Biochemist: The target is a YdhG-like domain-containing protein. Its site is a face of beta strands and adjoining loops, where hydrophobic side chains lie among lysines, arginines and histidines.

The target sequence: MNDDVTDYIEKAKPWQKQVCTRLRQLAHRTIPGVEEAFLYGKPHFLRDGGHAAVIHVAKDKVSFMVFDAAGVDAVPGLLRPLGNGDRKAVDIREGDEVDYDLIADVLRRTCGVH

The starting design, a helical minibinder of 75 residues: QTQEEIYEEMAEEALRKYGKSPKVREKVREFNGYLAKYLSGELDDDKFEEKGFNLVIDLMQLREAYDAEERRRNQ

Predicted starting complex, target first:
């Protein structure tokens, strides 16, 4: 557990802390050997020396960005394309019913985990 | 250190180390455009933070691609 990642999550609003904690746990359960790094002011999840995901806490949302996602189709309102479609983001707002199973499935596909 | 300063340092380092890449130069120019809009009041804090972060990640990936290509050339 990276202390800077913990501090970043602890500064967030209560609902954002809950979401970020779930996303952090999900990354560790889903990505074998995942490591945490605090880069560019944000939590990064690394696998095999490459980037798997990033948590971004904004004023009124939490965004979970997944790398290597060209093979995962964008879904309006659910998976937003970034970086010419190479990355996808899930935007989570207060009160949303978050589909953490879907997020885990996306990570398994992008990280090559069955 | 502010989030803006973190992004500025990333962009400056990218030019210093990777400025031979036209893709890196173009991405840094794009970042500086958003920074200028933020400083003029055309973008609020949230919009600048989101756009700046996306560009910083784009730069990170361009730097990694540049380094991988340089390793290939030097083998």
């Amino acid at each position: 557990m990276n202390d800077d990642v913990t501090d970043y999550i602890e500064k967030a609003k209560p609902w954002q802390k809950q979401v970020c904690t779930r996303l952090r746990q999900l990354a560790h359960r889903t990505i074998p050997g995942v490591e945490e790094a605090f880069l560019y002011g944000k939590p990064h999840f690394l696998r095999d020396g490459g980037h798997a995901a990033v948590i971004h806490v904004a004023k009124d949302k939490v965004s979970f960005m997944v790398f290597d996602a060209a093979g995962v189709d964008a879904v309006p309102g659910l998976l937003r394309p970034l970086g010419n479609g190479d990355r996808k983001a899930v935007d989570i707002r207060e009160g949303d019913e978050v589909d953490y199973d879907l997020i885990a499935d996306v990570l398994r596909r992008t990280c090559g985990v069955h | 250190q502010t989030q803006e300063e973190i992004y500025e340092e990333m962009a400056e380092e990218a030019l210093r180390k990777y400025g031979k890449s036209p893709k890196v130069r173009e991405k840094v120019r794009e970042f500086n455009g958003y920074l200028a809009k933020y400083l003029s009041g055309e973008l609020d804090d949230d919009k600048f933070e989101e756009k700046g972060f996306n560009l910083v990640i784009d730069l990170m990936q361009l730097r990694e691609a540049y380094d991988a290509e340089e390793r290939r050339r030097n083998q």

Structural biologist: All the structures and binding outcomes here are computed predictions, not measurements. The binder lays its third helix across the strands, while its first helix meets the target loop carrying Tyr40. Each candidate is built on the best design so far, which we call the reference, and compared with it.

Biochemist: Take M10F, F53N and Q61E. In the first helix, Met10 touches target Tyr40. In the third, Phe53 covers target Lys42, Val54 and Met65, while Gln61 meets Phe67 and Arg87. Does this variant lose affinity for the target?

Structural biologist: Yes, much of the predicted affinity is lost. No reliable bound arrangement emerges, so I cannot divide the blame among the replacements.

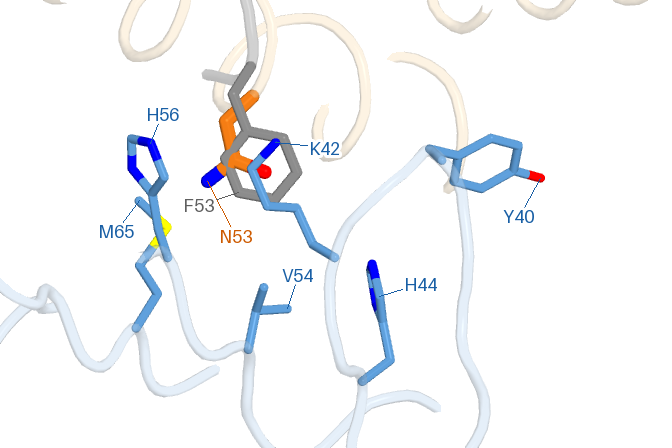
F53N is shown with the old side chain gray, the new one orange, and target residues including Lys42, Val54 and Met65 blue. Dashes in these pictures mark polar contacts in a single prediction; a bond that most other predictions lack is treated as absent in the text.

Biochemist: Binder Met60, in the third helix, rests against target Tyr40, His51 and Phe67. Might M60V make this a weaker binder?

Structural biologist: Yes, a weaker one is predicted. Valine keeps only the Tyr40 contact, probably because its short, branched side chain cannot span those rings as methionine does.

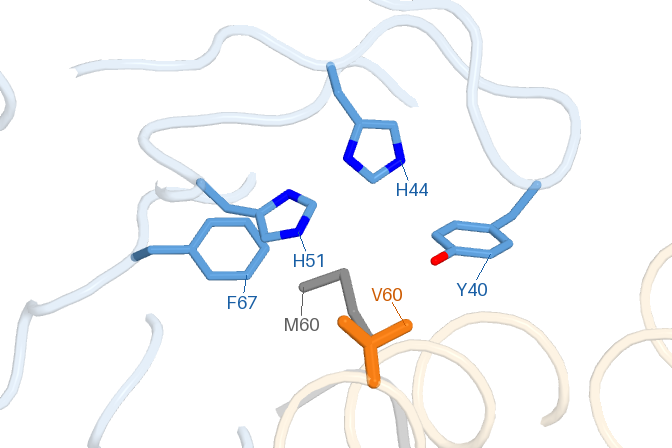
M60V is shown beside target Tyr40, His51 and Phe67.

Biochemist: Binder Gln61 lies against target Phe67 and hydrogen-bonds to Arg87. Describe the change in predicted affinity resulting from Q61D.

Structural biologist: Predicted affinity falls steeply. Aspartate forms a salt bridge with Arg87 but leaves Phe67. The charge pair apparently cannot make up for the longer glutamine's packing and hydrogen bond.

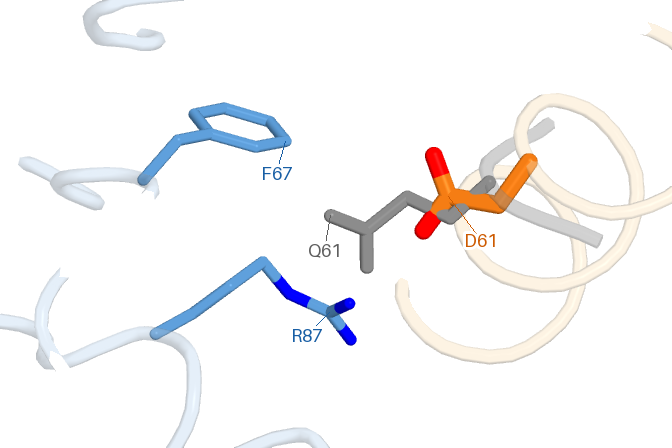
Q61D is shown with target Phe67 and Arg87.

Biochemist: Along the third helix, Asp46 touches target Lys59, Phe53 covers the patch around target Val54, and Glu64 hydrogen-bonds to target His51. With D46E, F53A and E64N, does the candidate bind less or more avidly than the reference?

Structural biologist: Far less avidly in the prediction, with no trustworthy placement on the target. Removing the ring without supplying another interaction may contribute, but the replacements cannot be separated.

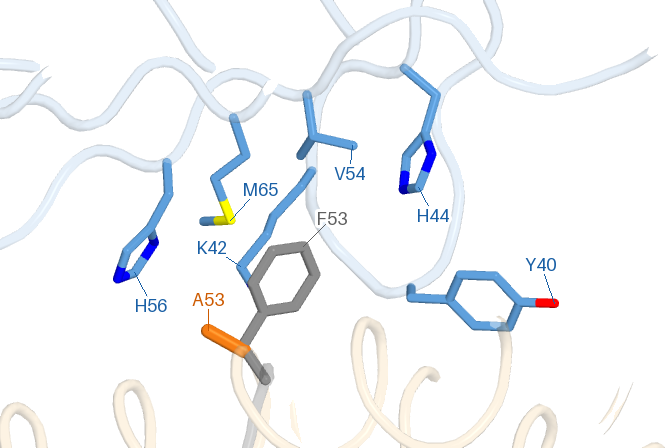
F53A is shown near target Lys42, Val54 and Met65.

Biochemist: F53K alone puts lysine where the ring meets target Lys42, Val54 and Met65. Does this variant lose affinity?

Structural biologist: Yes, the predicted loss is large. The binder sits differently, and its Lys53 finds no lasting partner. Plausibly it both forfeits the packing and brings a positive charge too near target Lys42.

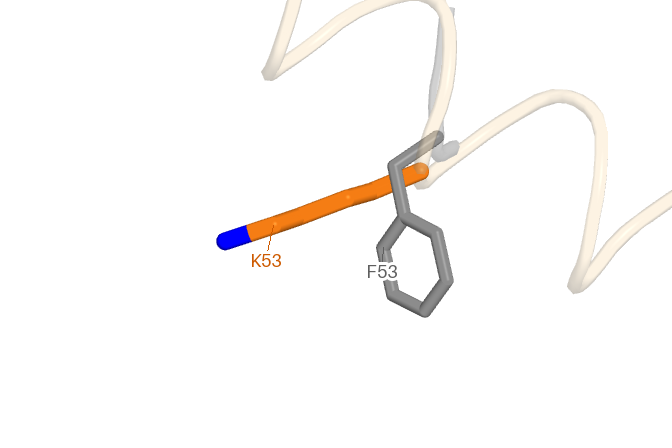
F53K is shown with the two binders superimposed and no target residues drawn.

Biochemist: Binder Ile6, in the first helix, leans on target Tyr40, and binder Asp46 on target Lys59. I wonder whether I6Q with D46E makes a weaker binder.

Structural biologist: Yes, weaker as modelled. Gln6 only grazes target Tyr40 and Gly41, and Glu46 sits near the similarly charged target Asp60. Binder Gln3 also loses its hydrogen bond to the Tyr40 backbone. Poorer loop packing and repulsion may both matter, despite new contacts with target Arg87 and Met65.

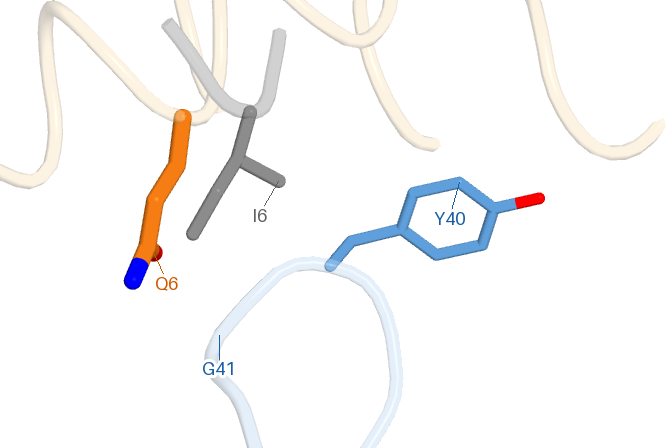
I6Q is shown beside target Tyr40 and Gly41.

Biochemist: Binder Gln3 hydrogen-bonds to target Lys42 and the Tyr40 backbone, Asp46 touches target Lys59, and Ile57 nestles against target Phe67 and Arg87. How does predicted affinity change with Q3W, D46V and I57D?

Structural biologist: Predicted affinity falls sharply, and the complex is too uncertain to read contacts from. Losing glutamine's hydrogen bonds or putting a charge against Phe67 could each be costly.

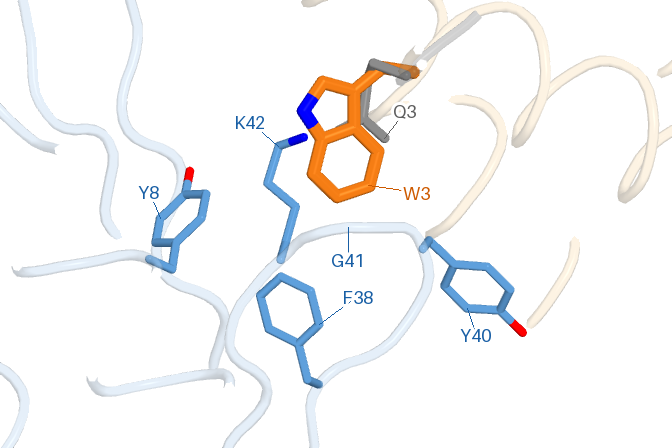
Q3W is shown near target Tyr40, Gly41 and Lys42, with the candidate overlaid on the earlier design.

Biochemist: F53D puts an acid in place of the ring that covers target Lys42, Val54 and Met65. Does it bind less or more avidly than the reference?

Structural biologist: More avidly, by prediction, so it becomes the reference. Asp53 stays against Lys42 and forms a salt bridge with it. Binder Asn54 now touches Met65, while binder Glu50 trades its bridge to target Lys61 for contact with Leu82. Charge complementarity may explain why aspartate succeeds where lysine fails, and the neutral asparagine and alanine offer no such bridge.

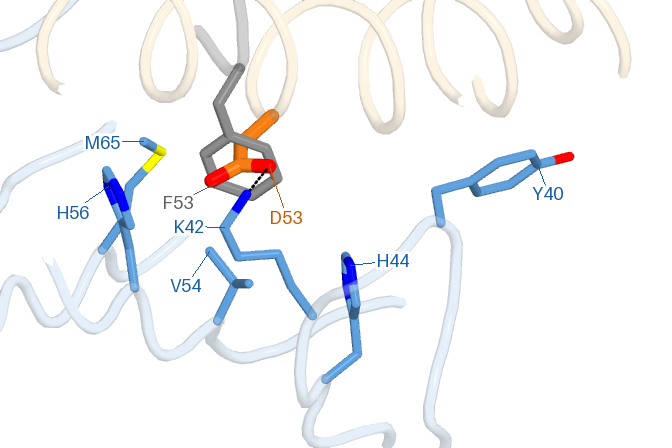
F53D is shown with target Lys42, Val54, His56 and Met65.

Biochemist: Now I6M, D53Q and N54W. Binder Ile6 touches target Tyr40, Asp53 pairs with target Lys42, and Asn54 contacts target Met65 and hydrogen-bonds to Arg87. Does this candidate lose affinity?

Structural biologist: Yes, predicted affinity is lost. The binder shifts, with Met6 against target Gly41 and Gln53 hydrogen-bonding to Lys42. Trp54 spreads over target Lys42, Val54, His56, Met65 and Leu82. However, the position 53 salt bridge is gone, as are hydrogen bonds from binder Gln3 and Tyr7. Those losses may outweigh the added packing.

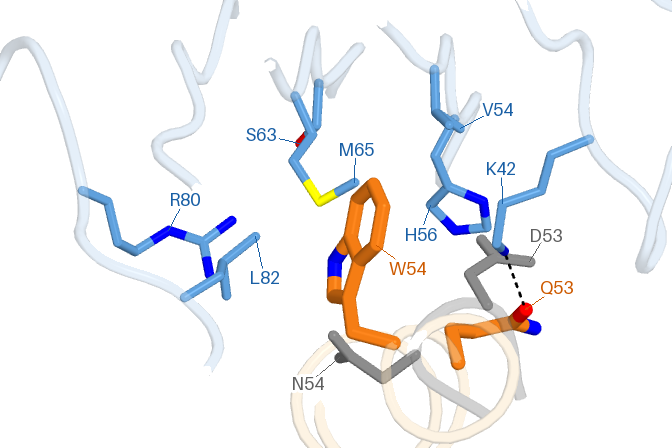
N54W and D53Q are shown on superimposed binders near target Lys42, His56, Met65 and Leu82.

Biochemist: Binder Glu12 has no stable target partner, Glu49 bonds with target Lys42 and His56, and Asp53 also pairs with Lys42. Could you tell me whether E12R, E49D and D53F make a weaker binder?

Structural biologist: Not weaker; the prediction is stronger, in fact, and this is the new reference. Arg12 makes no lasting target contact, Asp49 keeps both bonds, and the restored Phe53 covers target Lys42, Val54, His56 and Met65. Binder Glu50 regains target Lys61, and Met60 and Gln61 regain target Phe67. Only E12R and E49D now distinguish this design from the start, so that pair helps. The shorter acid may fit better beside the ring, but its effect is not isolated.

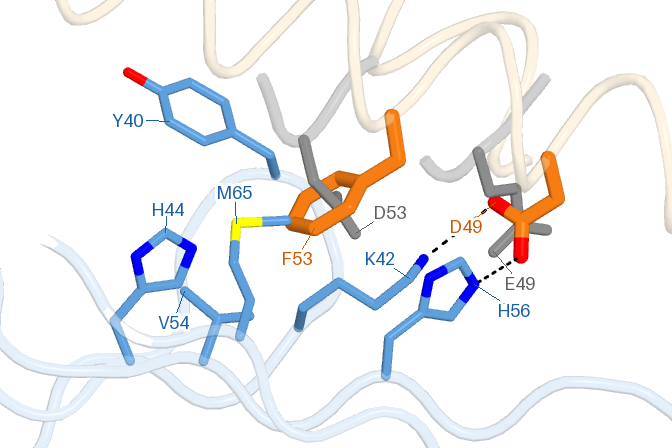
D53F and E49D are shown with target Lys42, Val54, His56 and Met65.

Biochemist: Glu50, in the binder's third helix, forms that salt bridge with target Lys61. Describe what E50M does to predicted affinity.

Structural biologist: Predicted affinity drops a long way. Methionine touches target Ser63 and Leu82 but cannot pair with the lysine. Binder Asp49 also loses its bonds to Lys42 and His56, and binder Tyr7 its bond to Lys42. The acid seems to support a wider polar network.

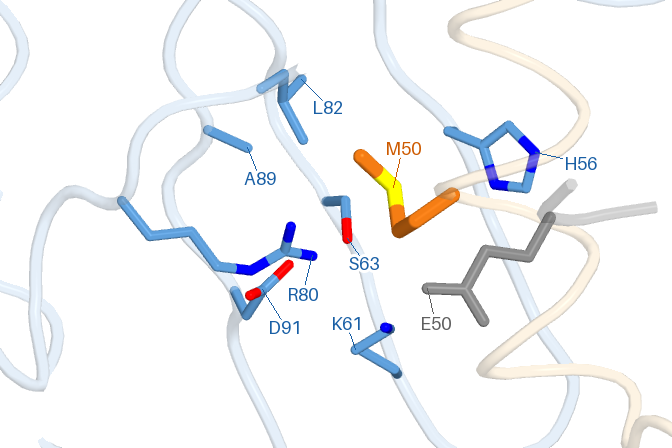
E50M is shown among target Lys61, Ser63, Arg80 and Leu82.

Biochemist: I6A and E50L replace the isoleucine on target Tyr40 and the same acid facing Lys61. Is binding less or more avid than the reference's?

Structural biologist: Much less avid, as computed. Ala6 makes no persistent contact, and Leu50 merely brushes target Ser63 and Arg80. Hydrogen bonds from binder Gln3, Tyr7 and Asp46 disappear. This fits a preference for an acid at position 50, though trimming Ile6 may also hurt.

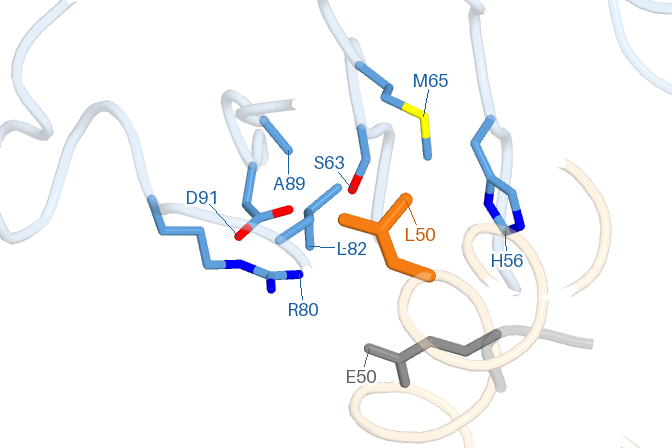
E50L is shown near target Ser63, Arg80 and Leu82.

Biochemist: Binder Asp49 bonds with target Lys42 and His56, and binder Asn54 with target Arg87. Does the variant with D49E and N54E lose affinity?

Structural biologist: Yes, it is predicted to. Glu49 keeps both partners, while Glu54 leaves Arg87 to pair with target Arg80 and touch Leu82. These contacts look reasonable and do not explain the decline.

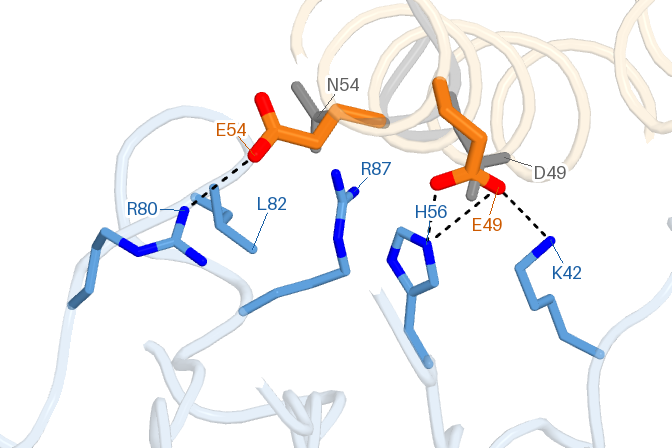
D49E and N54E are shown with target Lys42, His56, Arg80 and Arg87.

Biochemist: Binder Ile6, Glu50 and Asn54 meet target Tyr40, Lys61 and Arg87, respectively. Would I6V, E50D and N54T make a weaker binder?

Structural biologist: Yes, far weaker in the prediction. Val6 still touches Tyr40 and Asp50 still bridges to Lys61, but Thr54 hardly reaches target Leu82 or Arg87. Binder Asp46 loses its hydrogen bond to the target Lys59 backbone. Small losses of reach may add up, though the contacts scarcely account for so large a drop.

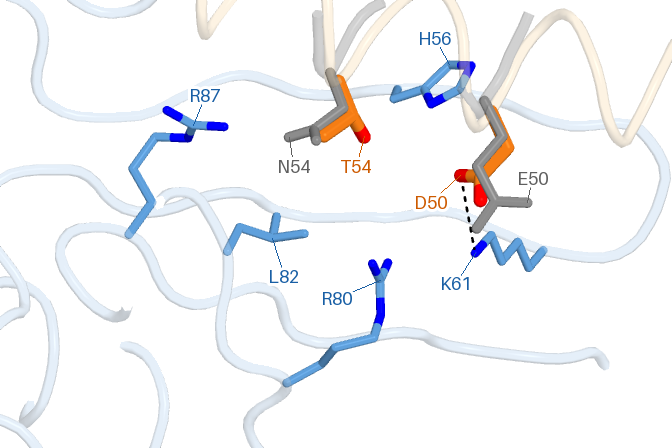
E50D and N54T are shown near target Lys61, Leu82 and Arg87.

Biochemist: Ala11, in the binder's first helix, has no regular target contact, and Asn54 hydrogen-bonds to target Arg87. Describe the change in predicted affinity from A11V with N54W.

Structural biologist: Predicted affinity rises, and both replacements pass into the reference. Val11 has no steady partner either, while Trp54 lies across target His56, Met65 and Leu82, taking over Met65 from binder Phe53. Covering that surface with a broad ring is the likeliest benefit, although valine may contribute. The earlier tryptophan candidate, with Met6 and Gln53, fares worse than its reference, so context probably matters.

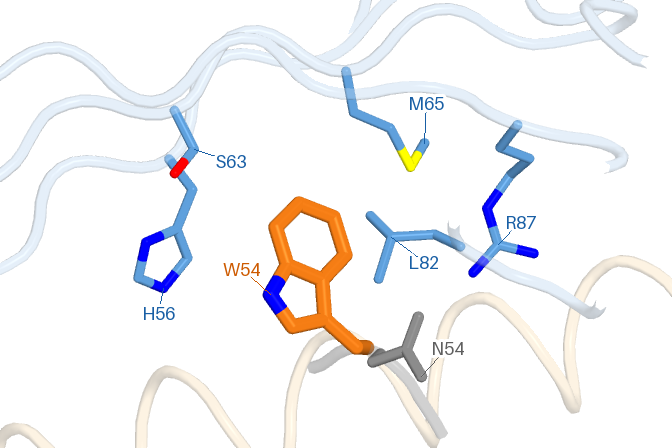
N54W is shown with target His56, Met65 and Leu82.

Biochemist: Binder Glu64, farther along the third helix, hydrogen-bonds to target His51. Does E64L bind less or more avidly than the reference?

Structural biologist: About equally avidly, by prediction, so the reference keeps Glu64. Leucine only skims His51, and binder Gln61 loses its hydrogen bond to target Arg87. Neither bond appears decisive here.

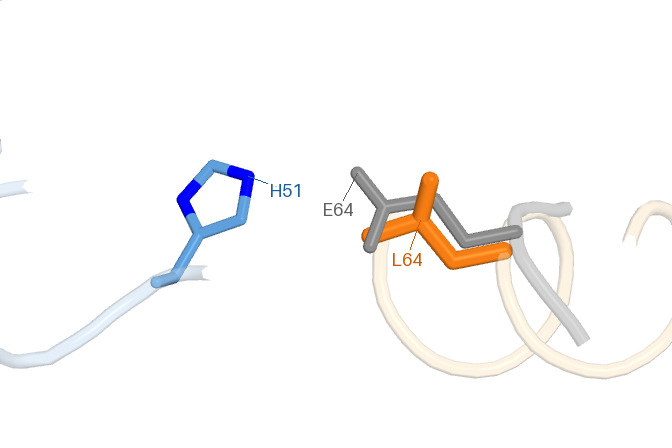
E64L is shown beside target His51.

Biochemist: Which design ranks best overall?

Structural biologist: The one that differs from the start by A11V, E12R, E49D and N54W. Its predicted binding is far better than the starting design's, and its interface is modelled with confidence.

Its sequence: QTQEEIYEEMVREALRKYGKSPKVREKVREFNGYLAKYLSGELDDDKFDEKGFWLVIDLMQLREAYDAEERRRNQ

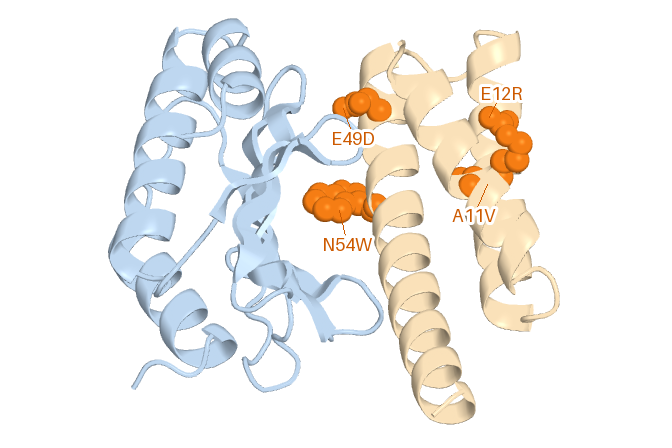
The whole final complex is shown with the target pale blue, the binder pale orange, and side chains that differ from the start as orange spheres.

Biochemist: What does this target want from a binder?

Structural biologist: The predictions favor a helix with a hydrophobic middle and well-placed acids. Binder Phe53 and Trp54 cover the strands around target Val54, His56, Met65 and Leu82, although aspartate is a workable alternative at position 53. Binder Ile57, Met60 and Gln61 gather around target Phe67, while Gln3, Ile6, Met10 and Val56 hold target Tyr40. Binder Asp49, Glu50 and Asp58 pair with target Lys42, Lys61 and Arg87, respectively. Position 64 is more forgiving, accepting glutamate or leucine.

They disfavor lysine at binder position 53, a hydrophobic residue at 50, and shorter side chains at 60 or 61. Candidates replacing Ile6 also fare worse, though always alongside other changes. A new salt bridge is no guarantee of improvement, so weigh it against the packing it displaces.